# Mutations in a minibinder against a salmon Vps8 homolog

The target is vacuolar protein sorting-associated protein 8 homolog isoform X1 from Salmo salar, possibly a single domain of it.

Target sequence: MMDSVENCLIHLDITSLDIQQVVQMCWDNQLYDAMIYVFNRGMNDYINPMEKLFQVIGPPLREGKALTDEQVVMGNKLLVYISCSLAGRAYPLGDIPEDLVSQVKNQVLVCIRDRFLE

Starting binder sequence: MIKKKLKKEVKENRKVVDEALEELEEEYEEYEDEDDEEDLEEIEEQIEVLKEFKKLIDLYEAQL

Predicted complex (target, then binder):
């Protein structure tokens, strides 16, 4: 089910869709890989998807509370996403456009500093 | 089984962060002799951010 929906989204012309409605649909249906794809490829936005994931898993981690099974999956996706960004790679596969690599790294580090480490 | 996969992925992610730290430390040494204080401060901040991010990785790993 999830793989089929994500495959359909990848084949759509994102520039012709209401991108905000697509992002909301992905989020509401736990389609986090598709959400990341739409943000990165459709909006050139590398920060909002990591902020959305962190808002869910960050507070319980800092408070020492147990994560639910879904939150564990979301946390893994967040960690992989950040690691990809630091290595100049797109999530989950591929490369960030060469001219954006340094900018994305810096934005990710600033986001971690300002949003994750408060 | 799924937790075993996640633990492996956490270790891979930590390695990427460690490599980024090594590159930043090498960059710091290159600029240290050039008296470029703005670049040195930025590199130091990025190093500290990544070191603190590793603590978050440790907290997540403890959930597995």
């Amino acid at each position: 089910m999830m793989d089929s929906v994500e495959n359909c989204l990848i084949h759509l012309d994102i520039t012709s869709l209401d991108i905000q409605q697509v992002v909301q649909m992905c989020w509401d249906n736990q389609l986090y890989d598709a959400m990341i794809y739409v943000f990165n490829r459709g909006m050139n936005d590398y920060i909002n998807p990591m902020e959305k994931l962190f808002q869910v898993i960050g507070p319980p981690l800092r408070e020492g509370k147990a994560l639910t099974d879904e939150q564990v999956v979301m946390g893994n996706k967040l960690l992989v996403y950040i690691s990809c960004s630091l290595a100049g790679r797109a999530y989950p596969l591929g490369d960030i456009p060469e001219d954006l690599v340094s900018q994305v790294k810096n934005q990710v580090l600033v986001c971690i500093r300002d949003r994750f480490l408060e | 089984m799924i937790k075993k996969k996640l633990k492996k992925e956490v270790k891979e992610n930590r390695k990427v962060v460690d490599e980024a730290l090594e590159e930043l430390e090498e960059e710091y040494e290159e600029y240290e002799d050039e008296d470029d204080e703005e670049d040195l401060e930025e590199i130091e901040e990025q190093i500290e951010v990544l070191k603190e991010f590793k603590k978050l990785i440790d907290l997540y790993e403890a959930q597995l």

All structures and outcomes here are computational predictions, and none comes from an assay.

## Step 1: E52A and L56Y

Judged against the starting design, the E52A/L56Y variant's predicted hold on the target is looser. Both sites lie on the binder's second helix. Ala52 still touches target Leu117, as the glutamate does. Tyr56 keeps the leucine's contact with target Leu61 but trades Phe54 for Ile57 and Phe116. The larger ring may fit this hydrophobic patch less well, although either mutation could be responsible.

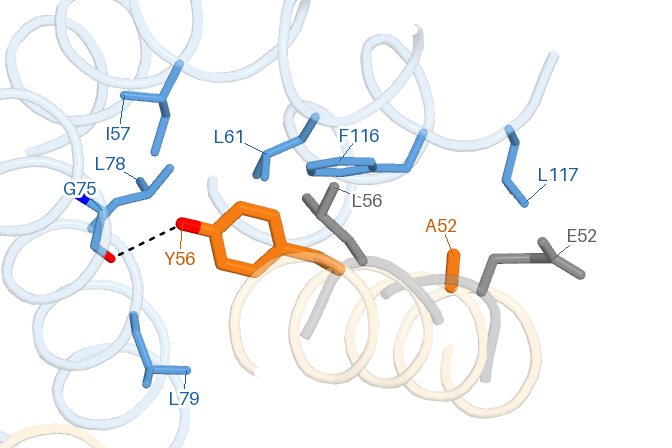
L56Y and E52A near target Ile57, Leu61, Phe116 and Leu117, with old side chains in gray, new ones in orange and target residues in blue. Dashes in these pictures mark polar contacts in a single prediction; the text goes by what most predictions agree on, which may be fewer bonds.

## Step 2: V16A, Q46T and Y60W

The change to V16A, Q46T and Y60W makes the modelled hold far looser, and no reliable placement of the binder emerges. In the incumbent, still the starting design, Val16 on the first helix rests on target Ser83 and Gln46 on the second meets Leu109. Binder Tyr60 lies against target Leu67, Val72, Gly75, Asn76 and Leu79, with hydrogen bonds to the backbone of Val72 and Asn76. Shortening two side chains and removing that hydroxyl may together cost too much.

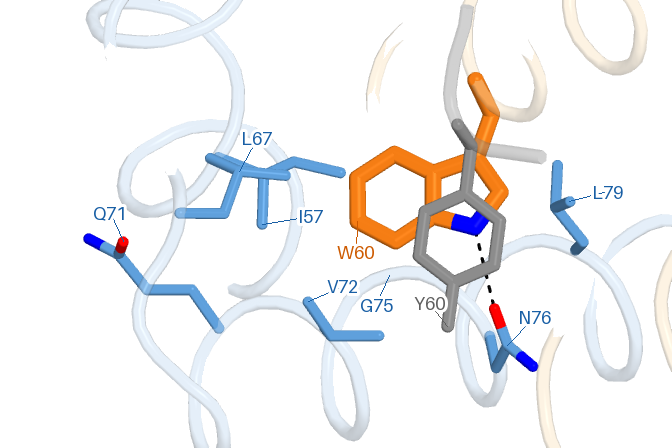
Y60W beside target Leu67, Val72, Gly75, Asn76 and Leu79.

## Step 3: L56Q and L64Y

L56Q with L64Y yields much poorer predicted binding, again without a trustworthy bound structure. The incumbent's Leu56 sits against target Phe54 and Leu61, whereas its terminal Leu64 only grazes Val72. Placing a polar amide among hydrophobic side chains is the likelier cause, though the step does not isolate it.

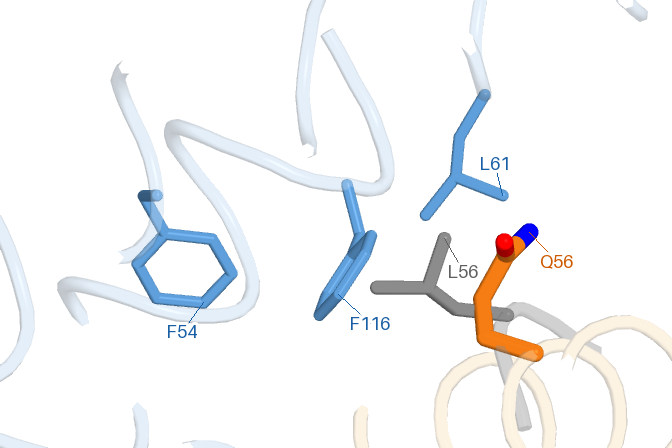
L56Q near target Phe54, Leu61 and Phe116.

## Step 4: E42F and V49E

For E42F with V49E, computed binding is higher, and this variant becomes the incumbent. On the second helix, Phe42 only brushes target Asn106, like the glutamate it replaces. Position 49 moves from target Ile112 and Arg113 to Leu109 and Arg113, bringing a negative charge near the arginine. Binder Phe53 also gains target Leu86, and Leu56 exchanges Leu61 for Leu79 and Phe116, while Glu45 and Gln46 lose some packing. The benefit may come from this resettling of the helix, and neither mutation can be credited alone.

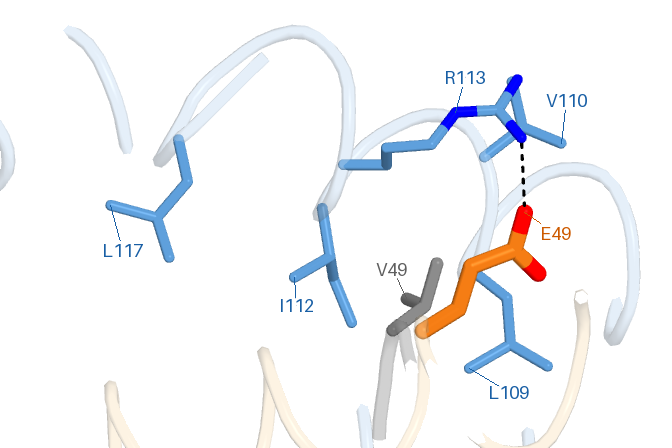
V49E near target Leu109, Ile112 and Arg113.

## Step 5: E9Q and A20Q

Of the incumbent and the E9Q/A20Q variant, the better predicted binder is the variant, which is carried forward. On the first helix, position 9 shifts from target Asn76 to Val80, a contact that binder Asn13 gives up. Ala20 has no lasting partner, but Gln20 reaches target Leu86 and hydrogen-bonds to its backbone and to Lys105. This added polar anchor plausibly explains the gain, although Gln9 may contribute.

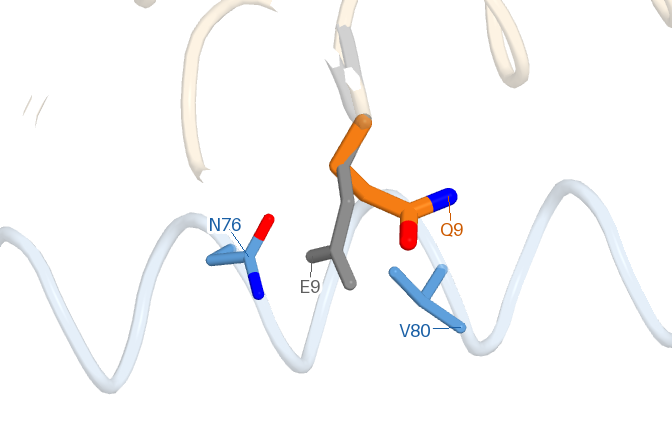
E9Q beside target Asn76 and Val80.

## Step 6: L59S and Y60T

Against the incumbent, the L59S/Y60T variant's expected hold is far looser, and its position on the target is uncertain. The incumbent's Leu59 touches target Leu61, and its Tyr60 spans the surface from Leu67 to Leu79 while bonding to the Val72 backbone. Two short polar side chains probably leave this largely hydrophobic region unfilled.

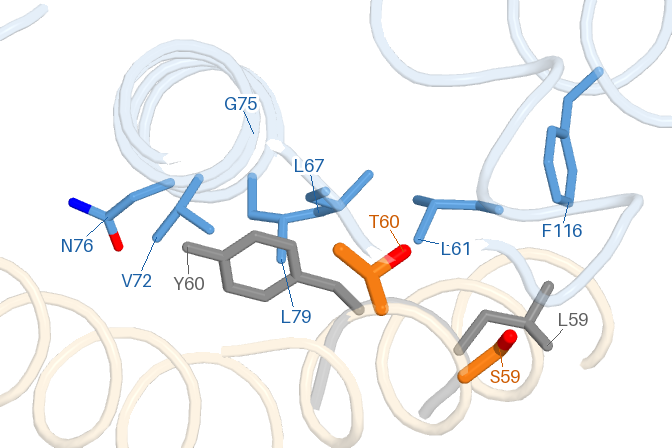
Y60T and L59S, with the variant laid onto the earlier design's pose, near target Leu61, Leu67, Val72 and Leu79.

## Step 7: F42Y, E45K and E49N

The effect of F42Y, E45K and E49N is a much looser predicted hold. In the incumbent, both Glu45 and Glu49 form salt bridges with target Arg113. Lys45 instead hydrogen-bonds to target Asn106, Asn49 lies against Leu86, and Tyr42 skims Lys105. Binder Asn13 also loses target Leu79 and its hydrogen bond to Ser83. Removing both acids and adding a positive charge near the arginine may push the binder into a less favorable position.

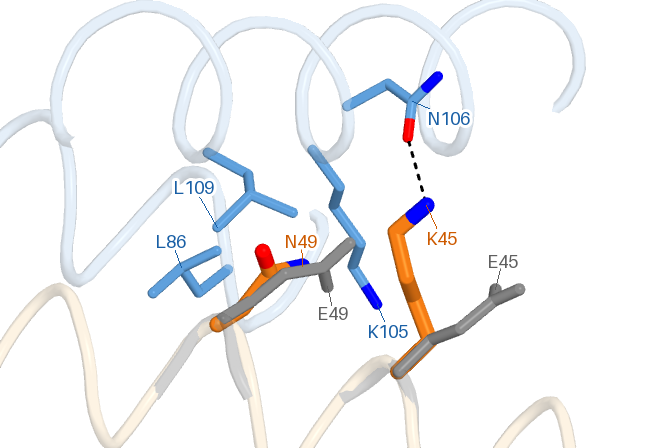
E49N and E45K, with the old binder laid onto the new pose, near target Leu86, Lys105, Asn106 and Leu109.

## Step 8: M1A, Q46R and Y60W

Together, M1A, Q46R and Y60W give poorer modelled binding. Ala1 drops a marginal contact with target Asp69, and Arg46 only grazes Asn106 and Leu109, where Gln46 rests on the latter. Trp60 covers the same target residues as tyrosine but lacks the hydrogen bond to Val72, and binder Phe53 and Ile57 both lose target Leu79. The bulkier ring may displace its neighbors, though Arg46 could share the blame.

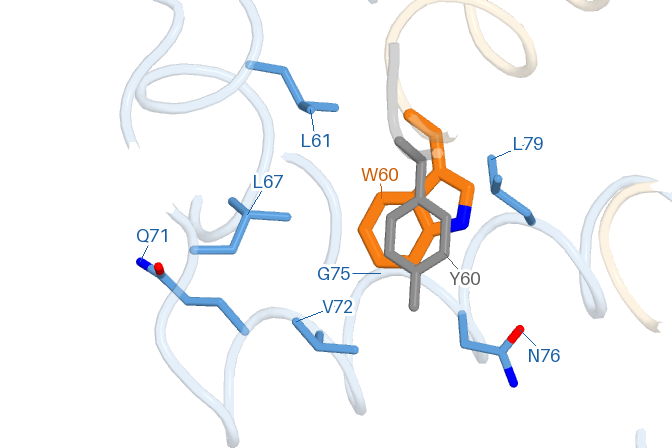
Y60W among target Leu67, Val72, Gly75, Asn76 and Leu79.

## Step 9: E45D and E52W

For E45D with E52W, predicted binding is lower. The shorter Asp45 loses the salt bridge to target Arg113, which binder Glu48 takes up. Trp52 extends the glutamate's contact with target Leu117 to Leu109, Ile112 and Arg113. However, binder Gln9 leaves target Val80, and Asn13 loses Leu79 and its bond to Ser83, suggesting that the extra contact comes at the first helix's expense.

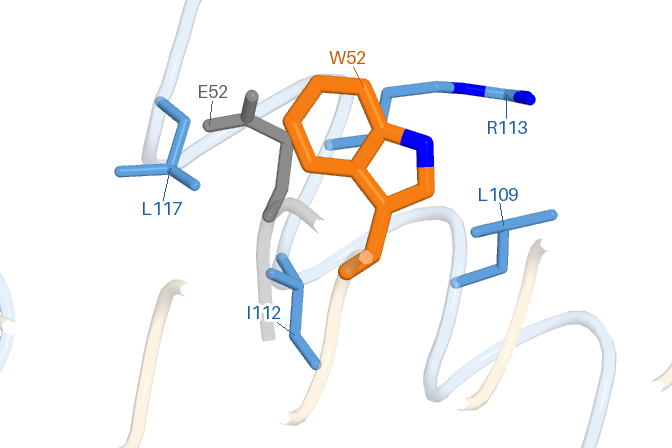
E52W against target Leu109, Ile112, Arg113 and Leu117.

## Step 10: E45Y and E52W

Between the incumbent and the E45Y/E52W variant, neither is the clearly better predicted binder, so the incumbent stays. Tyr45 touches target Val110, and Trp52 lies against Arg113, Phe116 and Leu117. Both salt bridges to Arg113 disappear, perhaps offset by this packing and by new hydrogen bonds from binder Gln46 to target Asn106 and from Glu49 to the Ile112 backbone. Only position 45 differs from the previous variant, so alongside Trp52, tyrosine fares better there than aspartate.

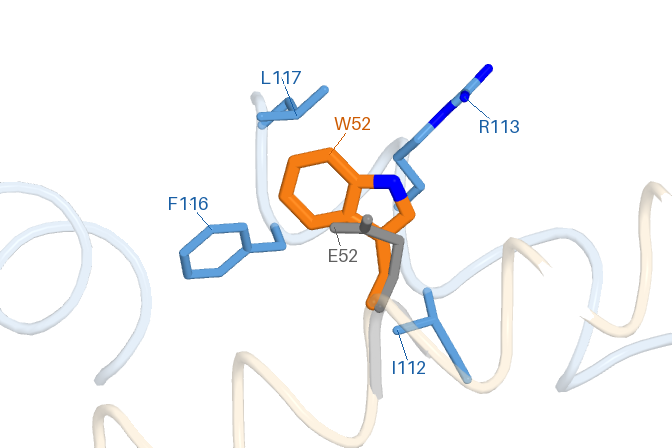
E52W near target Ile112, Arg113, Phe116 and Leu117.

## Step 11: E49V and E52M

Relative to the incumbent, the E49V/E52M variant's computed hold is neither firmer nor looser, and it is not retained. Val49 gives up the salt bridge but still touches target Leu109 and Arg113, and adds Ile112. Met52 reaches target Phe116 as well as Leu117. Hydrophobic contact may compensate for the lost charge pair, so glutamate at position 49 appears replaceable.

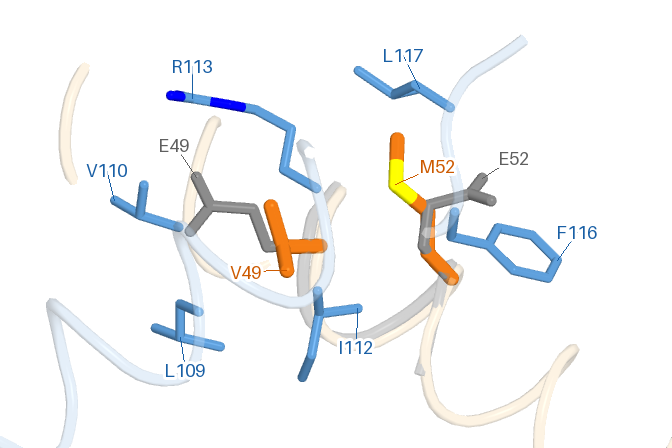
E49V and E52M near target Leu109, Ile112, Arg113, Phe116 and Leu117.

## Step 12: Q9M and F53Y

Introducing Q9M and F53Y greatly loosens the predicted hold. Met9 keeps target Val80 and adds Asn76. Tyr53 retains the phenylalanine's contacts with target Leu79, Ile82, Leu86 and Ile112, and its hydroxyl bonds to Ser83 and the Leu79 backbone. Meanwhile, binder Asn13 and Val16 lose their packing against Ser83, and Gln20 against Leu86. The hydroxyl may crowd the first helix off the target, although Met9 cannot be excluded as a cause.

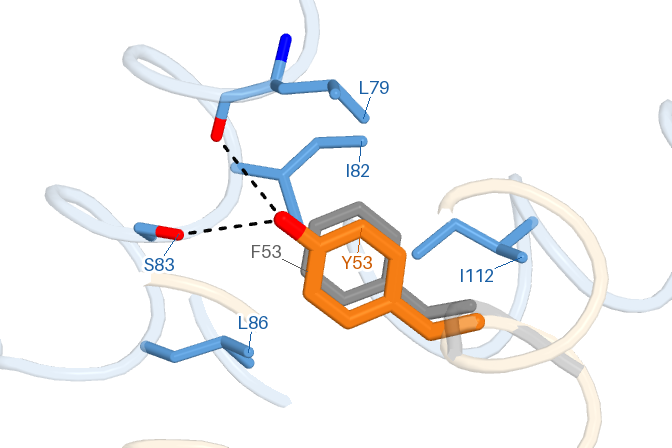
F53Y among target Leu79, Ile82, Ser83, Leu86 and Ile112.

## Step 13: I2R, V17A and E52L

The result of I2R, V17A and E52L is improved predicted binding, and all three enter the incumbent. Positions 2 and 17, on the first helix, make no persistent target contact before or after. Leu52 trades target Leu117 for Arg113 and Phe116, and binder Lys55 also reaches Phe116. The gain comes despite the loss of the Glu45 salt bridge and of binder Leu50's contact with target Leu86. Leucine's fit against the aromatic ring and the arginine's aliphatic stem is the likeliest explanation, though indirect effects of the other mutations remain possible.

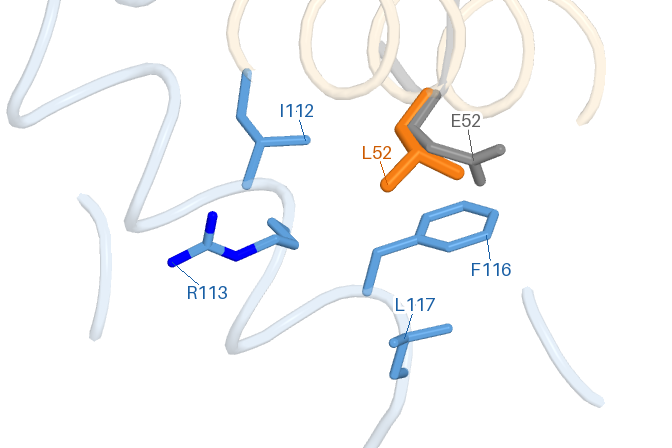
E52L near target Ile112, Arg113, Phe116 and Leu117.

## Step 14: R2Q, L50H and L56A

For R2Q, L50H and L56A, expected binding is far lower. Position 2 stays clear of the target, while His50 touches target Leu86 in place of Leu109. Ala56 keeps target Phe116 and meets Ile112 but loses Phe54 and Leu79. Binder Asn13 also parts from Leu79 and Ser83. Making one interface leucine polar and truncating another probably undermines the hydrophobic center of the interface.

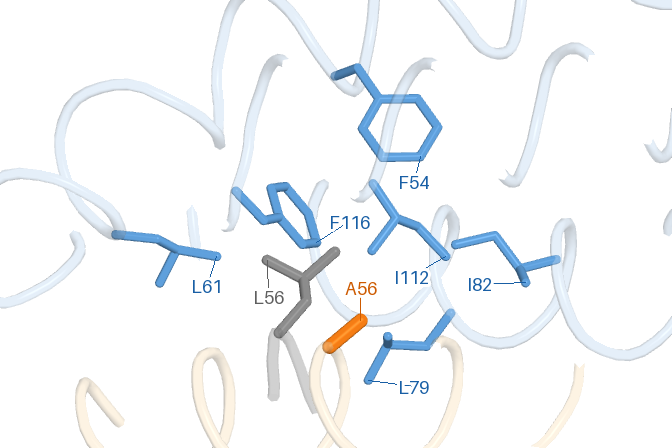
L56A near target Phe54, Leu79, Ile112 and Phe116.

## Step 15: E26G and Y28F

Of the incumbent and the E26G/Y28F variant, neither is predicted to bind appreciably better, and the incumbent remains. Both first-helix positions lack stable target contacts with either side chain, consistent with the indifferent result.

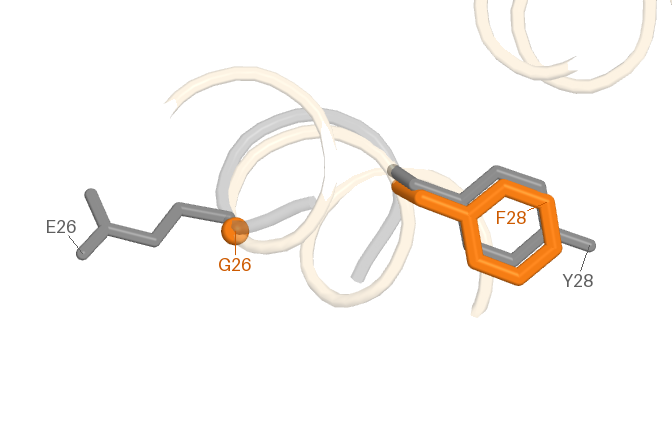
E26G and Y28F, with no target residue close enough to be drawn.

## Step 16: K11E, E41A and D58S

Judged against the incumbent, the K11E/E41A/D58S variant's modelled hold is about the same, so it is not adopted. Position 11 on the first helix and positions 41 and 58 on the second do not engage the target before or after, which probably explains why these charge changes are tolerated.

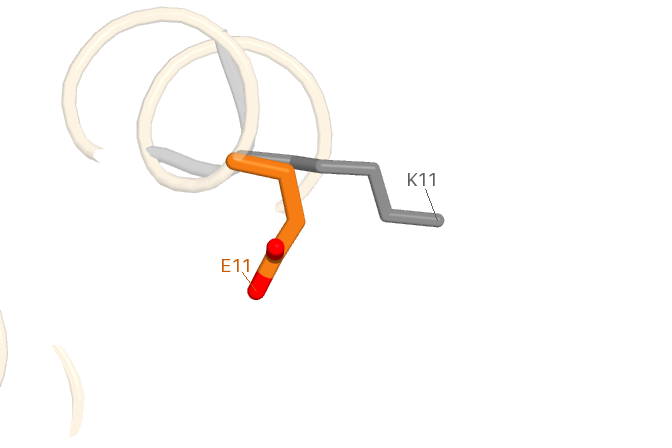
K11E, with no target residue close enough to be drawn.

## The design with I2R, E9Q, V17A, A20Q, E42F, V49E and E52L

The best design is the step 13 variant, which includes the mutations from steps 4 and 5. Its predicted binding is far better than that of the start, and its interface is modelled with confidence.

Final binder sequence: MRKKKLKKQVKENRKVADEQLEELEEEYEEYEDEDDEEDLEFIEEQIEELKLFKKLIDLYEAQL

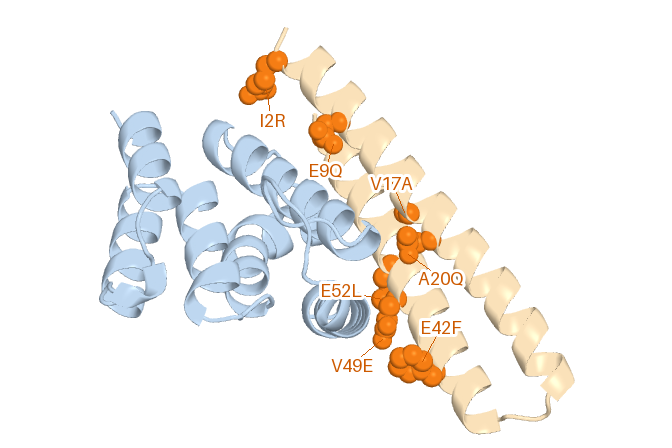
The whole final complex, with the target in pale blue, the binder in pale orange and side chains that differ from the start as orange spheres.

## What the predictions favor against this target

The predictions favor a second helix that covers the target's hydrophobic surface with closely fitting side chains. Binder Phe53 meets target Leu79, Ile82, Leu86 and Ile112, Leu56 meets Phe54, Leu79 and Phe116, and Leu50 meets Leu109. Tyr60 supplies both a broad ring and a hydrogen bond to the target's Val72 backbone. Around target Arg113 and Phe116, the preferred design has leucine at binder position 52 and glutamate at 49, although Val49 with Met52 performs comparably.

On the first helix, the predictions favor neutral amides: Gln9 against target Val80, Asn13 bonded to Ser83, and Gln20 bonded to Lys105 and the Leu86 backbone. Binder positions 11, 26, 28, 41 and 58 tolerate the changes tried.

Because mutations arrive in groups, the cautions are inferences. The predictions argue against smaller, more polar or bulkier replacements for binder Leu56 and Tyr60, a hydroxyl on Phe53, histidine at 50, and added positive charge at 45 or 46. They also disfavor gaining contacts on the second helix at the cost of the first helix's contact with target Ser83.